# Exploring a minibinder's interface with phosphoenolpyruvate--glycerone phosphotransferase

The target was phosphoenolpyruvate--glycerone phosphotransferase from Caldanaerobius.

Target sequence: MVNIVLVSHSKKMAEGLQDLLYDMVKDSVRVVAVGGLEGDSLGTDAGRILNAIEEVYTDDGVVVITDLGSAVVSAQMAINMIEDEKKRNNVRIADCPFLEGAVAAVLEASIRGKIEDVLNAAQQARDYGKIV

Starting minibinder: SDPELELLEFQRRVLKRRLRIAQEELKSAGGKEAARLREAIKLAKEALGEVIIKIIQLKRKLYGNAGKPSKEDIEDLAEVMQ

Predicted structure:
């Protein structure tokens, strides 16, 4: 099962999305929220991202979804800290909108999509307009 | 519009797109890839069916007798039951 790590500068934002995704898929996909710094200040921490990745890692891989581009930098730093090359190459950052990408990714993971399927589902969320 | 209904409709769109892509890919797939695609189609149909049922139930809750299933609801549910 591909599992999901959410990274946001805001702890509350990441946890709110985690709760929304839990309502959708319950325990069928593991989703871990990472956000904020000590004392609930804004920011991202590569060490905490790494811990979250390690917590949910399986050989099916992990997809990381971020809110802003600076969270991408922290996520990449966390990935680079993984010593095992096979594991490191099996942790991927999705280039997608935070909410829509996470919903699409979790749905694909819940139907046992491989990591490339999950990444494609997340990225394709760019195509879903908000104005009907 | 209702936010819960909007989220369910978004899930429907995602699952319908995934199903369409898998069914199209299956037309030219063989062996292990075809088996993988058949399993993905099965799971996507199950997930889509659950979402459509939730949509129908929520429309009834929100709108009462005016909240009947749409043509798309009926067609999509029939598709996943095949």
């Amino acid at each position: 099962m591909v599992n999901i790590v959410l990274v946001s500068h805001s702890k509350k934002m990441a946890e709110g999305l985690q709760d929304l995704l839990y309502d959708m898929v319950k325990d069928s996909v593991r989703v871990v929220a990472v956000g904020g710094l000590e004392g609930d200040s804004l920011g991202t921490d590569a060490g905490r991202i790494l811990n979250a990745i390690e917590e949910v890692y399986t050989d099916d891989g992990v997809v990381v979804i971020t809110d802003l581009g600076s969270a991408v930098v922290s996520a990449q730093m966390a990935i680079n800290m993984i010593e095992d090359e096979k594991k490191r190459n099996n942790v991927r950052i999705a280039d997608c909108p935070f909410l829509e990408g996470a919903v699409a990714a979790v749905l694909e993971a819940s139907i046992r999509g491989k990591i490339e399927d999950v990444l494609n589902a997340a990225q394709q969320a760019r195509d879903y307009g908000k104005i009907v | 519009s209702d936010p819960e209904l909007e989220l369910l409709e978004f899930q429907r769109r995602v699952l319908k797109r995934r199903l369409r892509i898998a069914q199209e890919e299956l037309k030219s797939a063989g062996g292990k890839e075809a088996a993988r695609l058949r399993e993905a189609i099965k799971l996507a149909k199950e997930a889509l069916g659950e979402v459509i049922i939730k949509i129908i139930q929520l429309k009834r809750k929100l709108y009462g007798n005016a909240g009947k299933p749409s043509k798309e609801d009926i067609e999509d549910l029939a598709e996943v039951m095949q």

Nothing here comes from a binding experiment; every structure and outcome is a prediction.

## Helix 2 and the target's R112–K114 loop

The first trial, K42R in the binder's helix 2, scored level with the parent sequence (the best design so far) and was not kept. Neither lysine nor arginine held a lasting contact with the target. The salt bridge from binder E39 to target R112 disappeared without apparent cost.

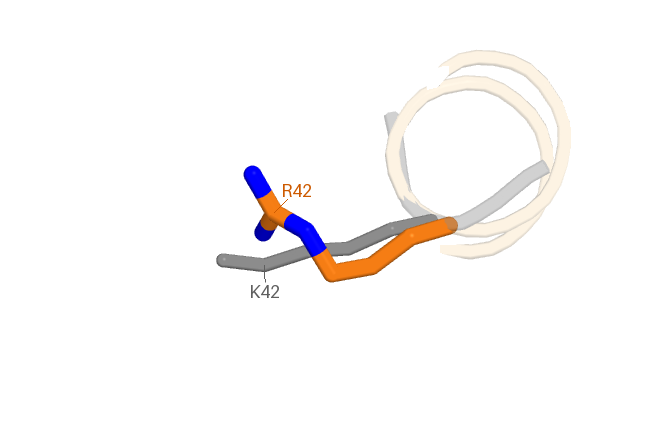
K42R, with no target residue near enough to draw; close-ups show the old side chain in gray, the new one in orange and target residues in blue. Here and below, any dashes link polar atoms that lie close in one sampled model; only those that persist from model to model count as bonds in the text.

R36D, on the same helix, left predicted binding about the same and was set aside. Arginine had formed a salt bridge with target D117 while lying against the like-charged K114, whereas aspartate only grazed K114. Losing an attraction and a repulsion together may have evened out.

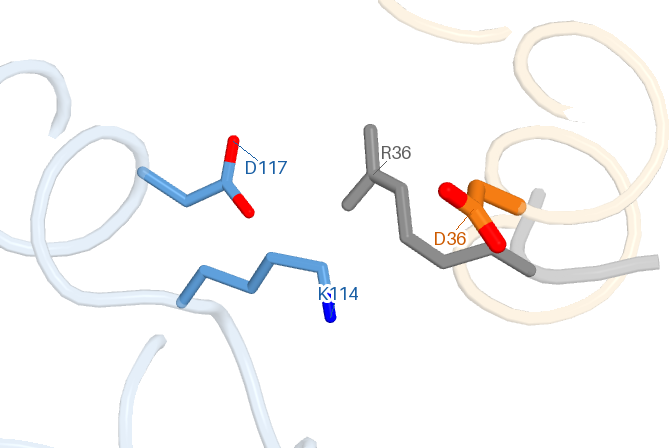
R36D with target K114 and D117.

With E39K, the design again scored alongside the parent sequence, which stayed in place. A salt bridge to target R112 gave way to two positive charges close together. That this was tolerated suggests the pairing contributed little.

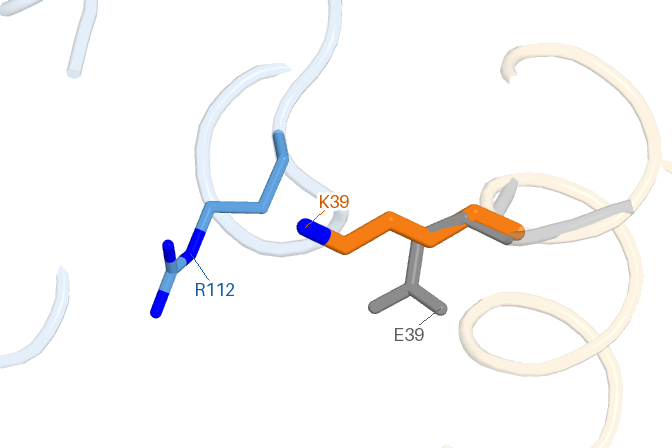
E39K with target R112.

## Helix 1 near the target's E108 and D117

E25K, in the binder's helix 1, was predicted to bind better and became the parent sequence. Glutamate had made no persistent contact, but lysine formed a salt bridge with target D117, plausibly a better match for this acidic spot. Binder R18 also gained contact with target A121 and a hydrogen bond to Q124, and binder A44 settled against target I111.

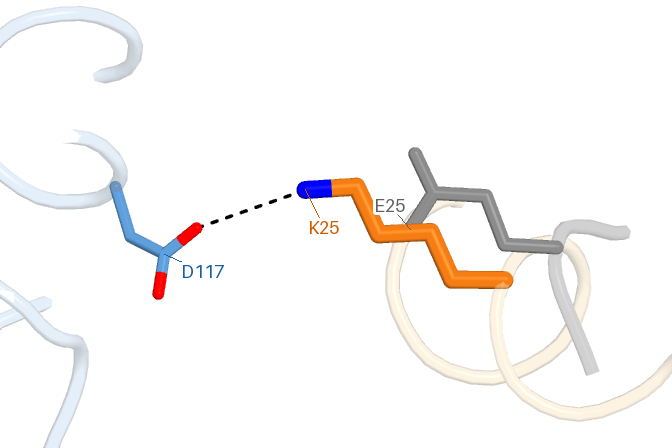
E25K with target D117.

R18K scored far below the parent sequence and was dropped. Arginine had rested against target E108 and A121, with a salt bridge to E108 and a hydrogen bond to Q124. With lysine, the binder could not be placed reliably, leaving no contacts to explain so large a fall from a replacement that preserved the charge.

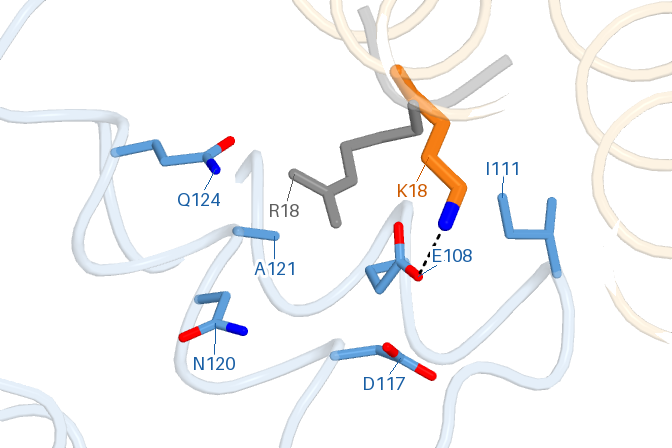
R18K with target E108, D117, A121 and Q124 among the surrounding residues.

R18Q was expected to bind about as well as the parent sequence and was not adopted. Glutamine lay against target L107 and E108 and hydrogen-bonded to E108 and the backbone of A104, while binder R17 gained contact with target Y128. These interactions may have made up for arginine's. Position 18 evidently did not require a positive charge.

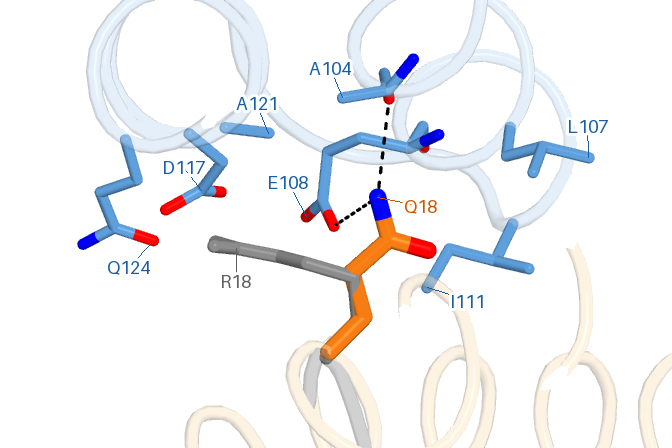
R18Q with nearby target residues including A104, L107 and E108.

## The faces of helices 1 and 2

A40K+K68P was expected to be a much stronger binder and was carried forward. In helix 2, alanine had only brushed target I111. Lysine lay along I111 and G113 and formed salt bridges with E108 and D117, a natural use of its hydrocarbon stem and charged tip. Binder R17 gained a hydrogen bond to target Q124, and binder R18 added others to N120 and the D117 backbone.

Position 68, in a binder loop, had no lasting target contact as lysine or proline. The contacts point toward K40, but the two replacements arrived together, so their shares of the gain are unknown.

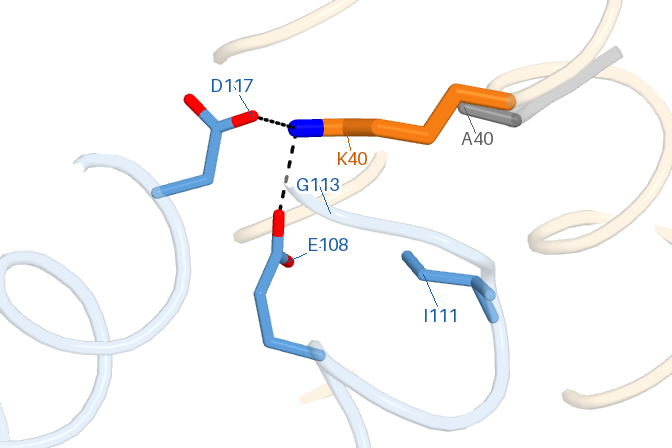
A40K with target E108, I111, G113 and D117.

Q11N, in helix 1, was predicted to bind worse and was discarded. Asparagine touched target M24 and L107 just as glutamine had, and binder E39 regained its salt bridge with target R112, so the contacts do not explain the loss. The shorter side chain may have fitted those hydrophobic residues less snugly.

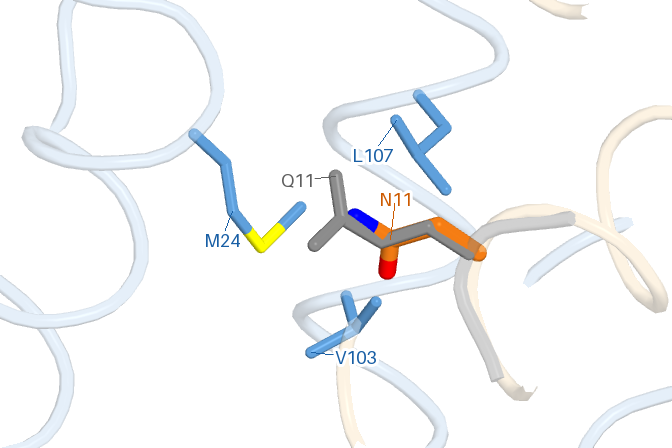
Q11N with target M24, V103 and L107.

The R13E+K40E design scored far below the parent sequence and went no further. Binder R13 had only skimmed target Y128, while K40 had paired with target E108 and D117. The new design had no trustworthy docked arrangement. Repulsion between glutamate at 40 and those acids is a plausible cause, though R13E could have contributed.

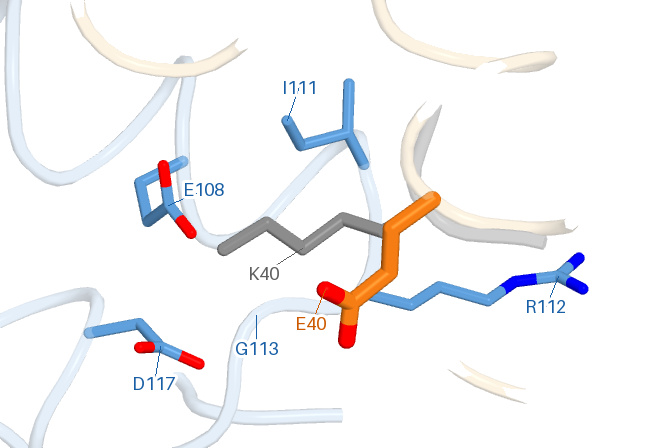
K40E with nearby target residues including E108, I111 and D117.

## Around the target's Y128, and away from the interface

F10M, in helix 1, made no real difference to predicted binding and was not retained. Phenylalanine had nestled against target E100, V103 and Y128. Methionine kept E100 and V103 but lost Y128, and binder L7 lost touch with target M24. A flexible hydrophobic side chain apparently served as well as the ring.

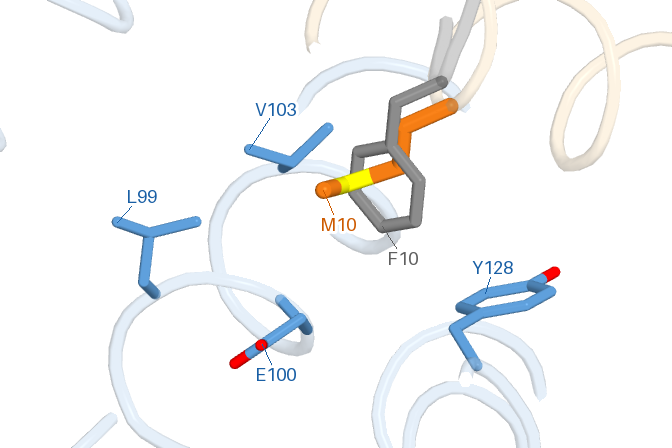
F10M with target L99, E100, V103 and Y128.

R60A, in helix 2, scored above the parent sequence and took its place. Neither residue engaged the target consistently, so the contacts offer no explanation. Alanine favors helices and the replacement removed a positive charge, either of which might have acted indirectly.

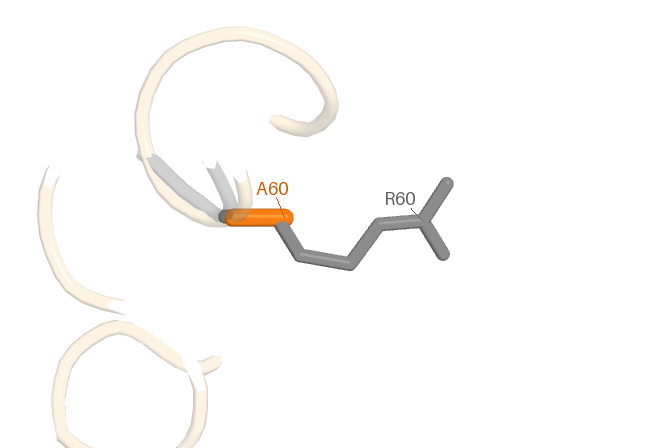
R60A, with no target residue close enough to be drawn.

F10P+R17A was expected to be a weaker binder and was rejected. In helix 1, F10 had touched target E100, V103 and Y128, while R17 had lain along Q124, D127 and Y128 and formed a salt bridge with D127. Neither new residue held on to the target. Binder L7 also lost target M24, and binder L15 lost target L107. Proline may have distorted the helix, but that cannot be separated from the loss of the two large side chains.

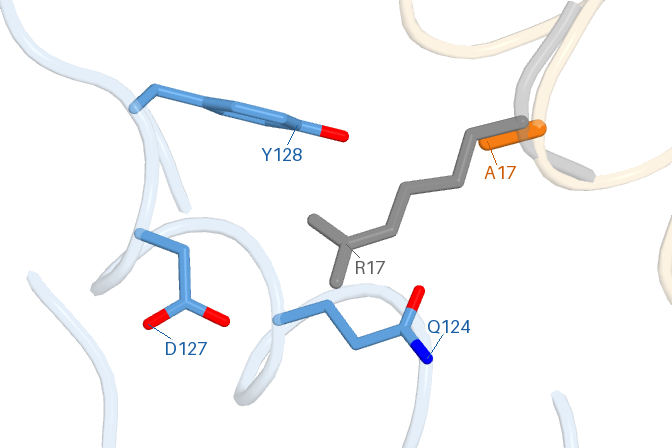
R17A with target Q124, D127 and Y128.

For S28T, further along helix 1, predicted binding was essentially unchanged, and serine stayed. Neither small polar residue had a regular partner on the target, so the extra methyl group probably had little to act on.

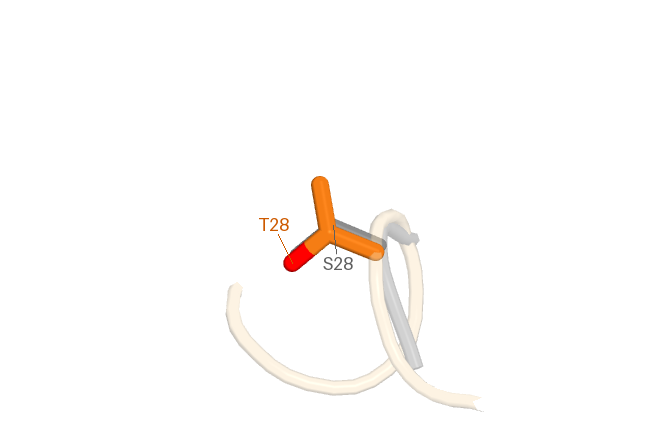
S28T, with no target residue within drawing range.

## The target's L107–I111 stretch and outlying binder positions

R18L scored about even with the parent sequence and was not taken up. Arginine's salt bridge to target E108, contact with A121 and hydrogen bonds to N120, Q124 and the D117 backbone all went. Leucine instead sat against L107, E108 and I111. Hydrophobic contact seemingly compensated for the polar network, making the earlier lysine result still harder to explain.

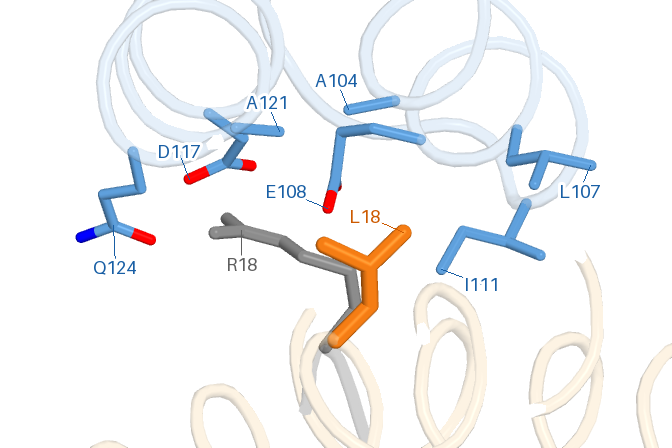
R18L with surrounding target residues including L107, E108 and I111.

I52V+V80A was predicted to bind much like the parent sequence, which was retained. These replacements shortened hydrophobic side chains in the binder's helices 2 and 3, with no sustained target contact before or after. Binder L7 lost its contact with target M24, again at no evident cost.

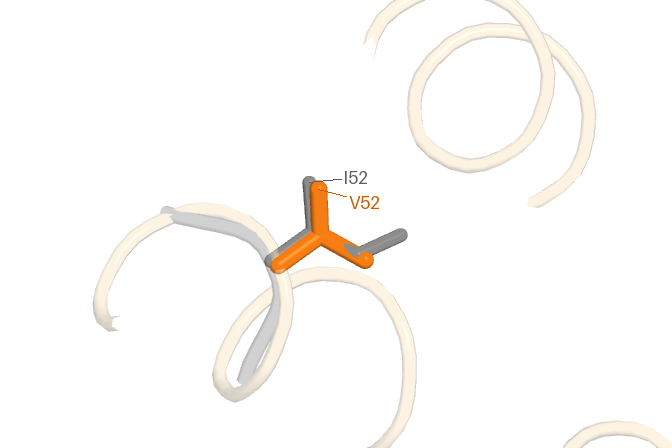
I52V, with no target residue near enough to appear.

K42R, tried on the current parent sequence, scored on a par with it and was left out. As before, neither side chain at this helix 2 position made lasting contact with the target.

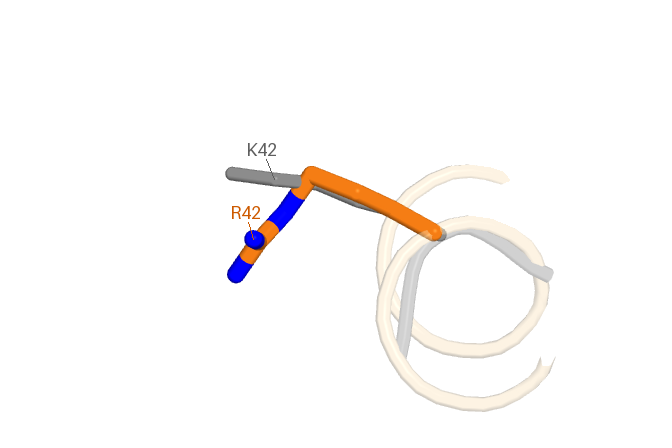
K42R, with no target residue close enough to show.

R18M+K40E was predicted to bind far worse and was abandoned. Methionine gave up arginine's polar contacts and lay against target L107, E108 and I111, as the tolerated leucine had. Glutamate at 40 lost lysine's salt bridges and its contact with I111, and placed a negative charge beside target E108 and D117. That repulsion is the likelier cause, although K40E was never tested alone.

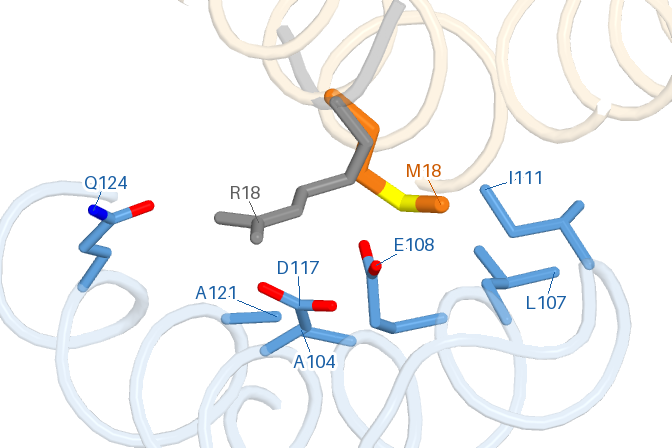
R18M with neighboring target residues including L107, E108 and I111.

With K40H, predicted binding held roughly steady, and lysine was kept. Histidine gave up the salt bridges to target E108 and D117 but hydrogen-bonded to E108 and the I111 backbone. It stayed against I111, though binder A44 lost that contact. A hydrogen-bond donor could apparently stand in for the full positive charge.

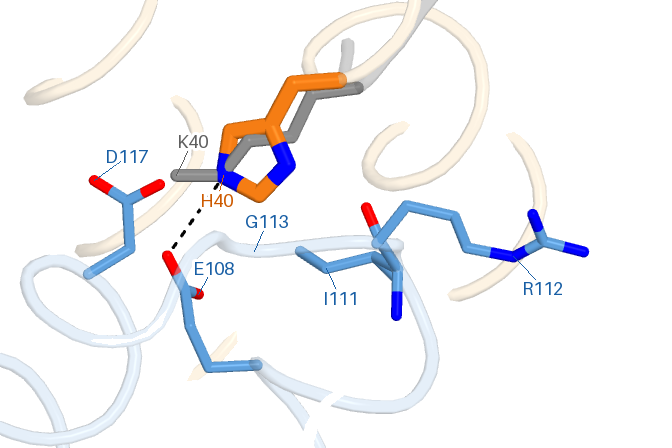
K40H with target E108, I111, R112, G113 and D117.

## What the target wants from a binder

The best design overall carried E25K, A40K, R60A and K68P. It scored far above the starting minibinder, and its interface was predicted with confidence.

Final sequence: SDPELELLEFQRRVLKRRLRIAQEKLKSAGGKEAARLREKIKLAKEALGEVIIKIIQLKAKLYGNAGPPSKEDIEDLAEVMQ

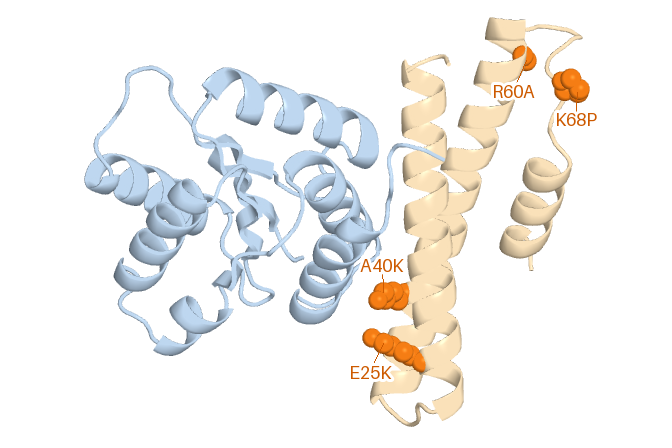
The final complex, with the target in pale blue, the binder in pale orange and side chains that differ from the start as orange spheres.

The predictions favor a largely hydrophobic face on binder helix 1, where L7, F10, Q11, V14 and L15 covered target L20, M24, V103, A104, L107 and Y128. Position 10 accepted phenylalanine or methionine, and position 11 preferred glutamine to asparagine. Binder R17 extended this face with a salt bridge to target D127, and on helix 2, L43 and A44 covered target I111. Of these, only positions 10, 11 and 17 were varied.

Around the target's acidic E108 and D117, the predictions favor lysine over glutamate at binder position 25, and lysine or histidine at 40. Position 18 could use arginine's polar network, glutamine's hydrogen bonds or leucine's hydrophobic contact. Charge mattered little at 36 and 39. Away from the interface, alanine was favored at 60, while proline at 68 was seen only alongside K40.

The predictions argue against lysine at 18, asparagine at 11 and the combination F10P+R17A. They also caution against glutamate at 40, since both designs that carried it beside the target's acids were predicted to bind far worse.